# Refining a nanobody against a peptidyl-tRNA hydrolase

The target was peptidyl-tRNA hydrolase from *Rhodosorus marinus*, possibly one domain of it. All structures and binding changes here were computed, not measured at the bench.

Target: MVAFLRSTGTSLVLRQSGQICPRRKINIMSAAGSLDEEPMLQYVLVRRDLMTDMQWPLGSVITQGVHAAVGALWTYREHEDTKKYCSQSGGLETSASFSGDISDQMHTVVLGAKNEAELIKLAETLDNADKSYALWREHPENICTALATKPYHKSEIQPYFKKFRLLK

Starting nanobody: EVQLVESGGGLVQAGGSLRLSCAASGSISSIMERGWYRQAPGKQRVVVASIIAKSSTYYSNSVKGRFTISRDNAKNTVYLQMNSLKPEDTAVYYCWLKTYTGKDYWGQGTQVTVSS

Backbone model:
């Protein structure tokens, strides 16, 4: 049973009184103040040696990170963090451009690992910390190329990635 | 020096089950990945299943849902539970281990034959 999440909606009855009550934390007010929320992040780690040592084309390397990120989101799609990260409140294209709602909800950090061994050592660290991630294996080479976490609040996950730098 | 010893192969009728075991002996300071490959007659050796890190597992599409890889770190042993076997699973199954230094180790192989 999907559980339907019992999303009766009653517990989250939005204030259709039209006017956002400043005291209601679940309703984002447009007044001067807004809720102070820690950013949701997805970390992606891609092997630098794919480019430097194995001479993979840039598009192939980018694809590894894409596979890992999509794999993580799909694997953990029922988790509330993933739903929050992927939800778009302004979702009609009639509002045209990306009004910032998307950028506020979908931050992705792409970092470089030296090689497969370093990538797998991070996976072990995450396992020991009970963190959720996906590890991408590329065929026909049969090697791991990239890793991505499910979305987390920044403070929950950032410490495990401090030693890595942006992918260059 | 590392040695891998497979056991558990044999002849089984389609729909049956087998459990392969692979014990590693010798001093292995850090195992990155371990698992199973298989080679059918006239074909290339291909990955079947592996374990990376504490709990990350991989299964080839042809065996997903039917095979389960597991390990016992105290015994330095990896297992492959093979259920719902098909004639297409007939192959020599090789235990395999890769270290963080990049070295690969292979077992001698064990024959699995699935008859109709």
């Amino acid at each position: 049973m999907v559980a339907f999440l019992r999303s009766t909606g009653t517990s989250l009855v939005l204030r259709q009184s039209g006017q956002i009550c400043p005291r209601r934390k679940i309703n984002i007010m447009s007044a001067a103040g807004s809720l102070d929320e820690e950013p949701m992040l997805q970390y992606v780690l891609v092997r630098r040696d794919l480019m430097t040592d194995m001479q993979w084309p840039l598009g192939s390397v980018i694809t590894q990170g894409v596979h890992a990120a999509v794999g993580a989101l799909w694997t953990y799609r029922e988790h509330e963090d993933t739903k929050k990260y992927c939800s778009q409140s302004g979702g009609l294209e009639t509002s045209a451009s990306f009004s910032g709602d998307i950028s506020d909800q979908m931050h992705t950090v792409v970092l470089g690992a030296k090689n497969e061994a370093e990538l797998i050592k991070l996976a072990e660290t995450l396992d020991n910390a009970d963190k959720s991630y996906a590890l991408w294996r590329e065929h026909p080479e049969n090697i791991c190329t990239a890793l991505a976490t499910k979305p987390y609040h920044k403070s929950e996950i950032q410490p495990y990635f401090k030693k890595f730098r942006l992918l260059k | 020096e590392v040695q891998l010893v497979e056991s558990g192969g044999g002849l089984v009728q389609a729909g049956g089950s087998l459990r392969l075991s692979c014990a590693a002996s010798g001093s292995i300071s850090s195992i990155m990945e371990r698992g199973w490959y298989r080679q059918a007659p006239g074909k290339q050796r291909v990955v079947v299943a592996s374990i990376i890190a504490k709990s990350s597992t991989y299964y080839s599409n042809s065996v997903k849902g039917r095979f389960t890889i597991s390990r016992d770190n105290a015994k330095n042993t990896v297992y492959l539970q093979m259920n719902s076997l098909k004639p297409e699973d007939t192959a020599v199954y090789y235990c395999w281990l890769k270290t963080y230094t990049g070295k690969d180790y292979w077992g001698q192989g064990t024959q699995v034959t699935v008859s109709s």

Numbering runs sequentially along each chain, without an antibody scheme. The binder sat across a target helix (E116 to D127) and neighbouring strands. Its M32, A53, K54, S55, K98 and Y100 met the helix, while Y37, V47, S50, S56 and Y58 faced the strand region. E33 and I52 lay near both.

Below, replaced residues are the binder's and their partners are the target's. Each round was built on and compared with the current lead, initially this design.

## Round 1: M32D

M32, in CDR1, packed against A117, I120 and E116 on the helix. Aspartate made the modelled interaction much weaker, leaving no reliable pose. It probably sacrificed nonpolar packing while placing negative charge beside E116.

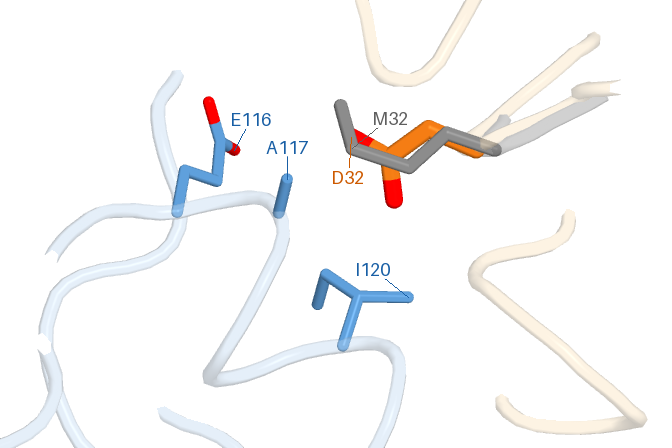
M32D overlaid on the earlier pose near E116, A117 and I120, with the old side chain gray, the new orange and target residues blue. The close-ups each come from a single predicted structure, whose polar contacts are dashed; some don't hold up in repeat predictions, and the text doesn't count them.

## Round 2: Y100Q

Y100, in CDR3, lay against A117, I120 and K121 and hydrogen-bonded to E124. Predicted binding fell sharply, and the binder could not be placed confidently. Glutamine likely cannot cover the helix as a ring does.

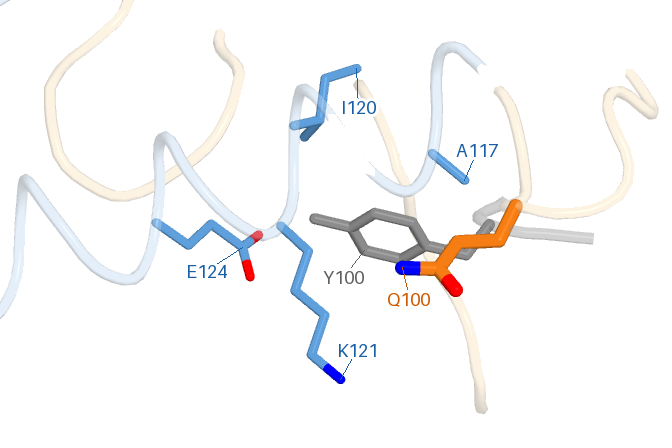
Y100Q with target A117, I120, K121 and E124.

## Round 3: A53L

A53, in CDR2, touched A123 and E124. The variant outperformed in silico and became the current lead. Leucine also reached I120, plausibly burying more nonpolar surface. The pose shifted, separating I52 from L135 and K54 from D127.

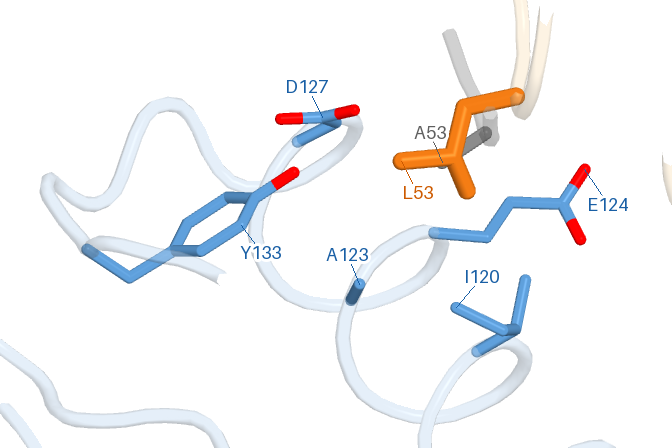
A53L with target I120, A123 and E124.

## Round 4: Y100F

Y100 now packed on A117, I120 and K121 without its hydrogen bond. Removing its hydroxyl reduced predicted binding. Phenylalanine kept the same partners, so the contacts do not explain the loss.

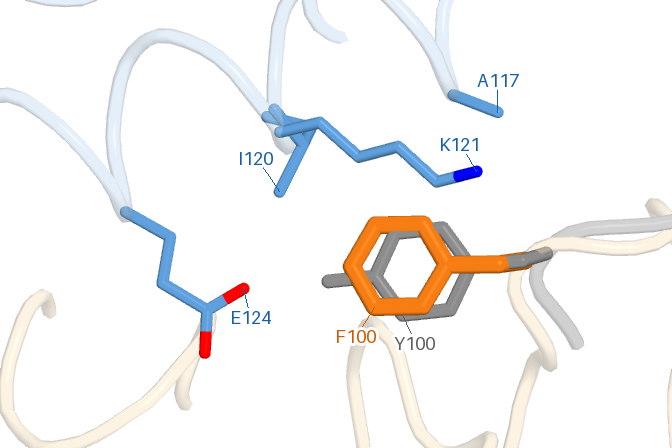
Y100F with target A117, I120, K121 and E124.

## Round 5: S50N, I52V and L53R

In CDR2, S50 grazed R137, I52 touched I120, and L53 covered I120, A123 and E124. The trio underperformed badly in silico, with no dependable pose. Arginine may suit that partly nonpolar patch poorly, but no single replacement can be blamed.

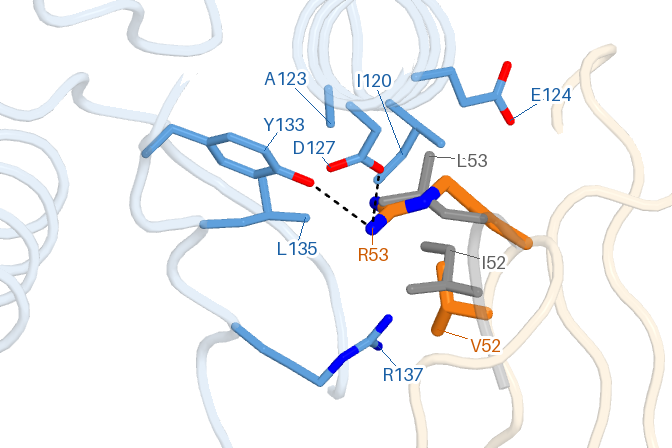
L53R and I52V near target I120, A123, E124 and L135.

## Round 6: I52Y

I52 rested on the helix at I120. With tyrosine, the modelled interaction got weaker. The ring met L135 instead, perhaps being too bulky to sit against I120.

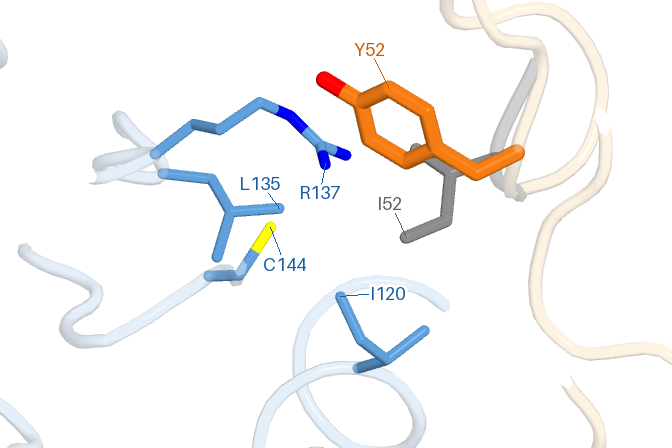
I52Y with target I120 and L135.

## Round 7: K54S

K54, in CDR2, hydrogen-bonded to N128. Serine was expected to reduce affinity greatly. It held no lasting contact, though one lost bond may not account for so large a drop.

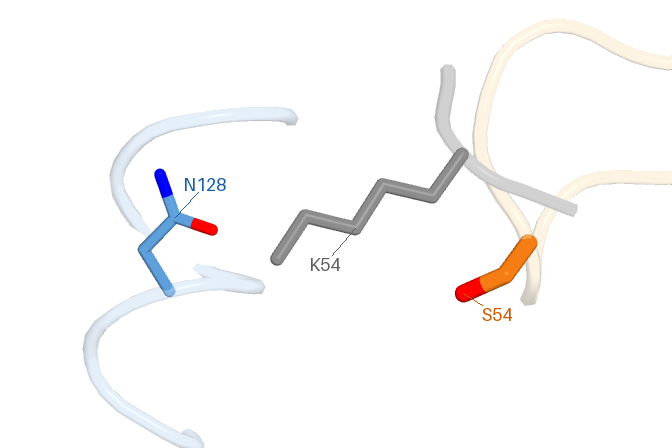
K54S with target N128.

## Round 8: S50V

S50 only brushed R137, on a target strand. Predicted binding improved, making this the current lead. Valine packed against R137, probably exploiting the hydrocarbon part of arginine's side chain, although Y100 lost touch with I120.

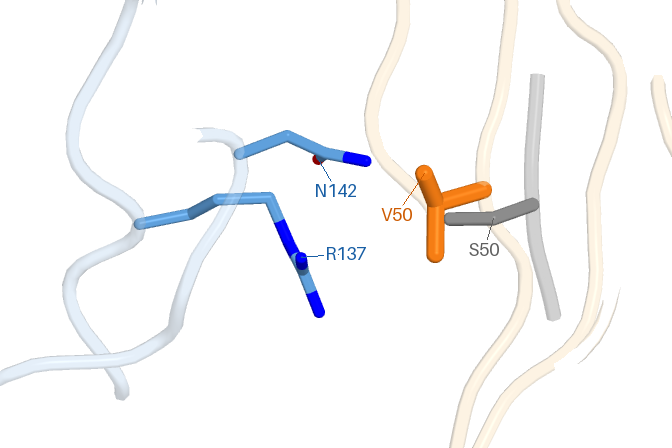
S50V with target R137 and N142.

## Round 9: L53A

L53 spanned I120, A123 and E124. Restoring alanine weakened the modelled interaction. It packed only on E124, while I52 regained L135 and K54 regained D127. With these neighbours, leucine's coverage apparently mattered more.

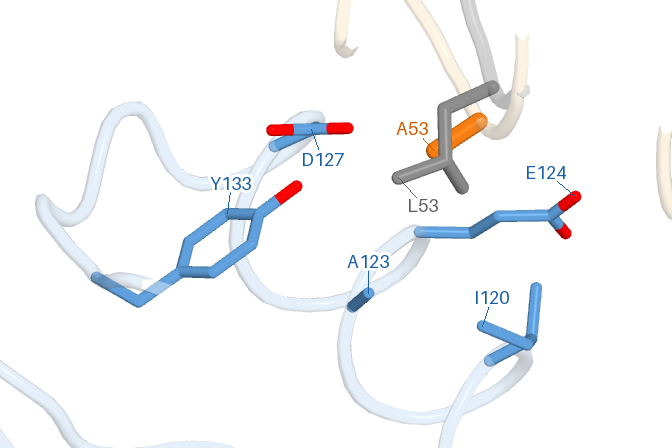
L53A with target I120, A123 and E124.

## Round 10: V50I, S56E and Y100E

V50 packed on R137, S56 in CDR2 skimmed Y133, and Y100 lay on A117 and K121. Predicted binding dropped steeply, and no credible pose emerged. Losing the ring at 100 may have contributed, as in round 2, but the effects are inseparable.

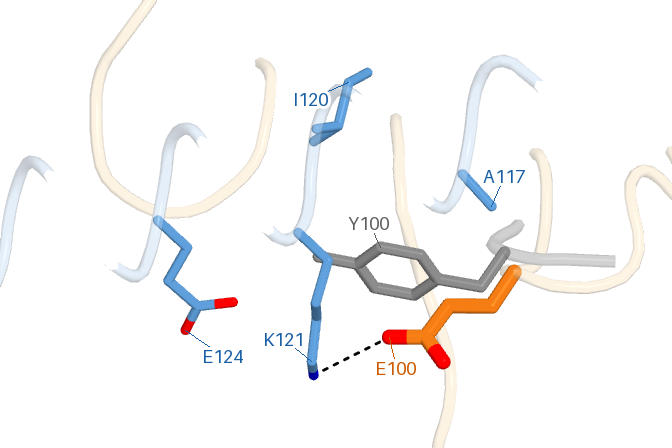
Y100E with target A117, I120, K121 and E124.

## Round 11: Y58D

Y58, in CDR2, packed against R137 and H139 and hydrogen-bonded to the latter. Aspartate fared far worse in silico, leaving the pose uncertain. Even beside an arginine, negative charge seemingly could not substitute for a broad ring.

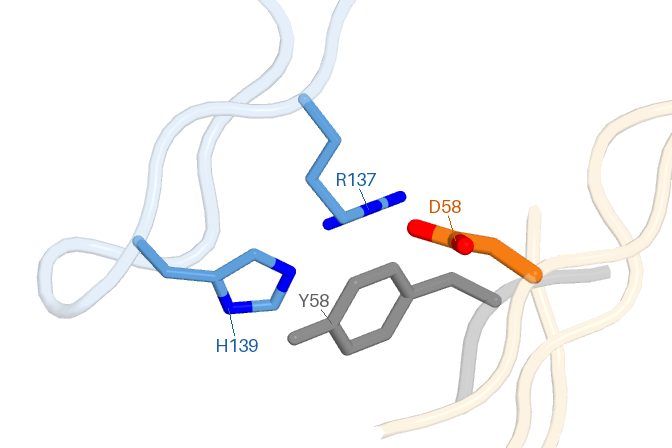
Y58D with target R137 and H139.

## Round 12: E33K

E33, in CDR1, formed a salt bridge with R137 while sitting near the like-charged E116. Reversing its charge was expected to cut affinity severely, and no trustworthy pose remained. Lysine might suit E116 but would likely repel R137.

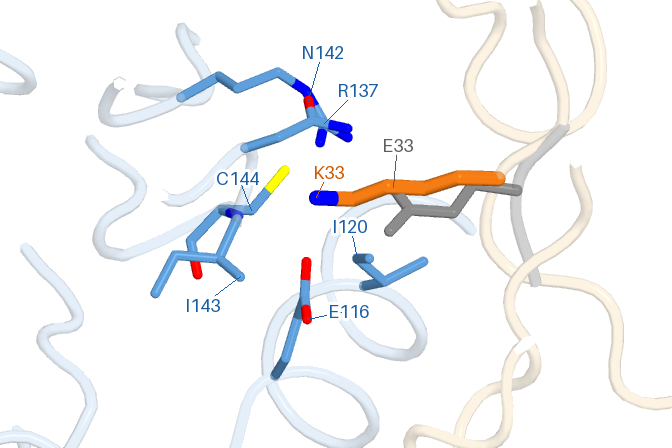
E33K overlaid on the earlier pose near target E116 and R137.

## Round 13: E33N

Here the same glutamate, paired with R137, became a neutral asparagine. The modelled interaction was much weaker, again without a settled pose. Both replacements suggest that the salt bridge outweighs any repulsion from E116.

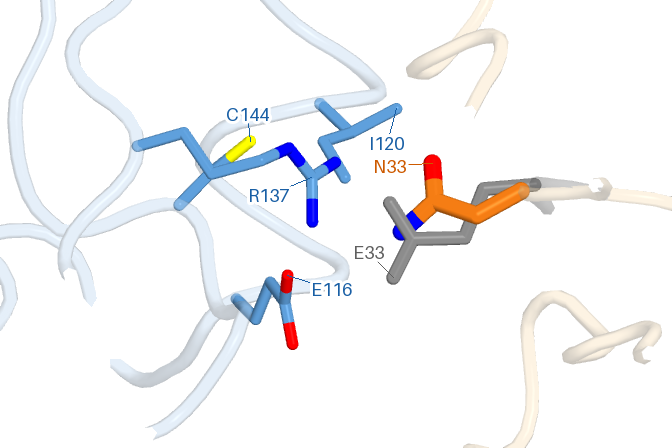
E33N overlaid on the earlier pose near target E116 and R137.

## Round 14: K54N

In the current lead, K54 had no persistent partner. Asparagine sharply reduced predicted binding, and placement became unreliable. The contacts offer no explanation, although serine had also done poorly here.

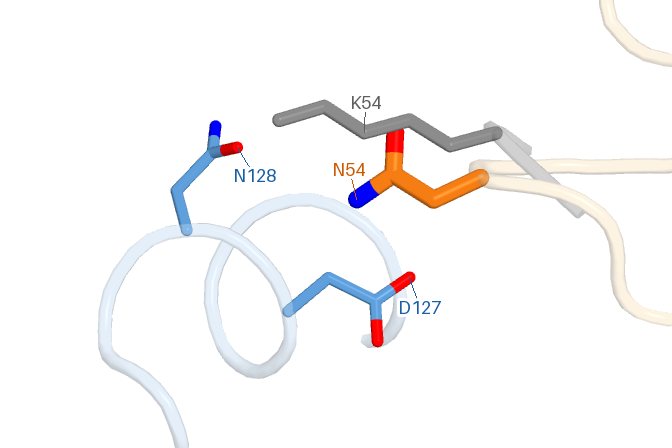
K54N with target D127 and N128.

## Round 15: I52V, L53A and S56I

I52 now only grazed I120, L135, R137 and C144; L53 packed on I120, A123 and E124; S56 brushed Y133. The combination was expected to enhance affinity and became the current lead.

V52 packed on I120, A53 made only glancing contacts, and I56 lay against Y133 and L135. K54 recovered its packing and backbone hydrogen bond with D127, and Y100 its bond to E124. Smaller residues at 52 and 53 may have let the loop settle while isoleucine covered the nonpolar strand. No replacement earns sole credit, and L53A alone had underperformed.

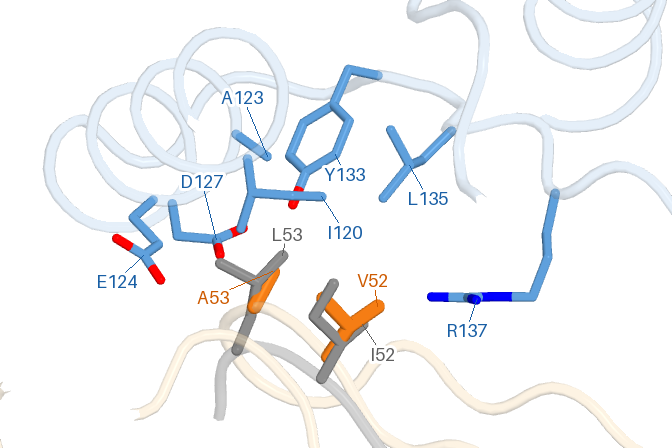
L53A and I52V near target I120, A123, E124 and D127.

## Round 16: K98V

K98, in CDR3, made a salt bridge with E116. Valine underperformed in silico. It found no steady partner, and although Y100 regained I120, that probably could not repay the lost charge pair.

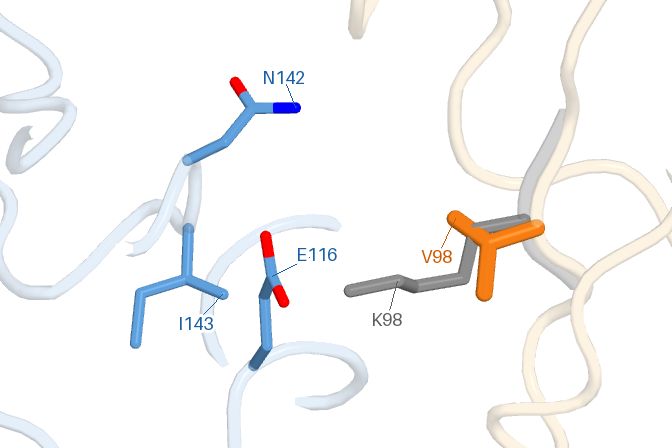
K98V with target E116, N142 and I143.

## Round 17: V50Q, Y58E and W96H

V50 and Y58 packed on R137, Y58 also hydrogen-bonded to the L135 backbone, and W96 in CDR3 grazed N142. Together the replacements greatly weakened the modelled interaction.

In a shifted pose, E58 packed and formed a salt bridge with R137, and Y100 reached I120. However, Q50 merely brushed R137 and N142, H96 had no stable contact, K54 left D127, and I56 left L135. The new charge pair apparently could not offset these combined losses.

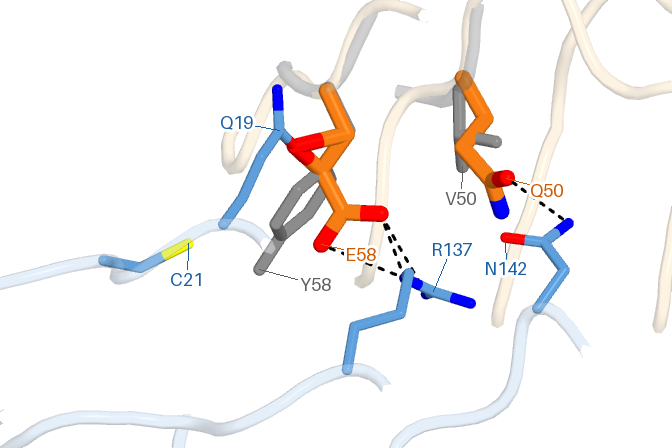
Y58E and V50Q near target R137 and N142, with the old binder overlaid on the new pose.

## Round 18: D104N

D104, in CDR3, had no regular contact with the target. Predicted binding was essentially unchanged, and the current lead stayed. Asparagine made no steady contact either, suggesting this charge matters little.

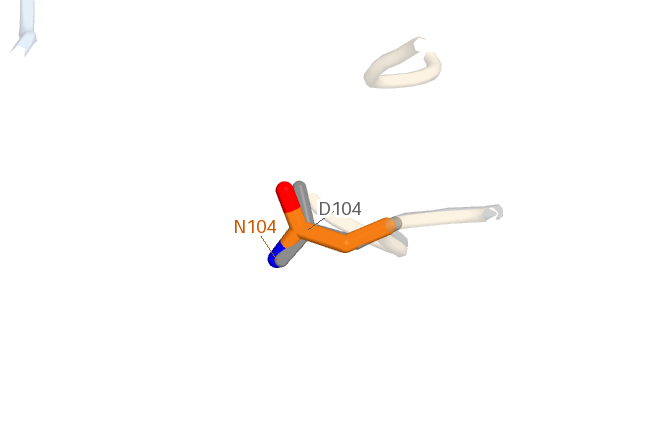
D104N, with no target residue close enough to draw.

## The final design and what the target favors

The best design came from round 15 and carried S50V, I52V and S56I, with position 53 back to alanine. It far outperformed the start in silico, with a confidently predicted interface.

Final nanobody: EVQLVESGGGLVQAGGSLRLSCAASGSISSIMERGWYRQAPGKQRVVVAVIVAKSITYYSNSVKGRFTISRDNAKNTVYLQMNSLKPEDTAVYYCWLKTYTGKDYWGQGTQVTVSS

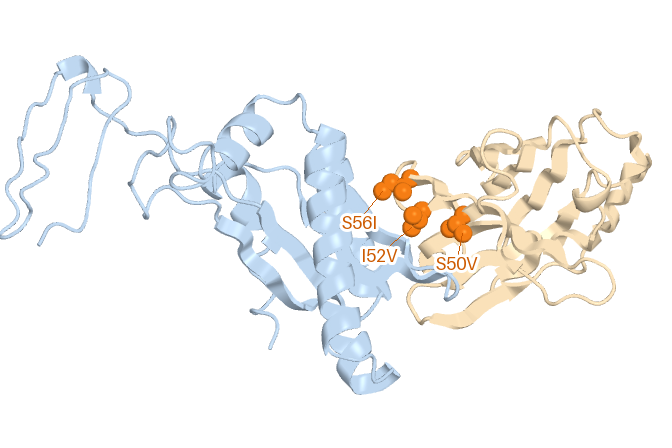
The final complex, with the target pale blue, the binder pale orange and side chains differing from the start as orange spheres.

Along the target's helix, the predictions favor methionine at binder position 32, a compact aliphatic residue at 52 against I120, and tyrosine at 100, which beat even phenylalanine. They also favor lysine at 98, opposite E116, and at 54, beside D127, although the side chain's role at 54 is unclear. Position 53 depends on context: leucine was preferred alongside I52 and S56, yet alanine served with V52 and I56.

On the strands, they favor surrounding the target's R137 with the binder's E33 for charge and V50 and Y58 for packing. I56 covers Y133 and L135, though it was never tested alone. Framework residues Y37 and V47 meet N142 but were not varied.

The predictions argue against removing either salt bridge, adding bulk at 52, shortening K54, or trading the packing residues at 32, 58 and 100 for acidic or smaller polar ones.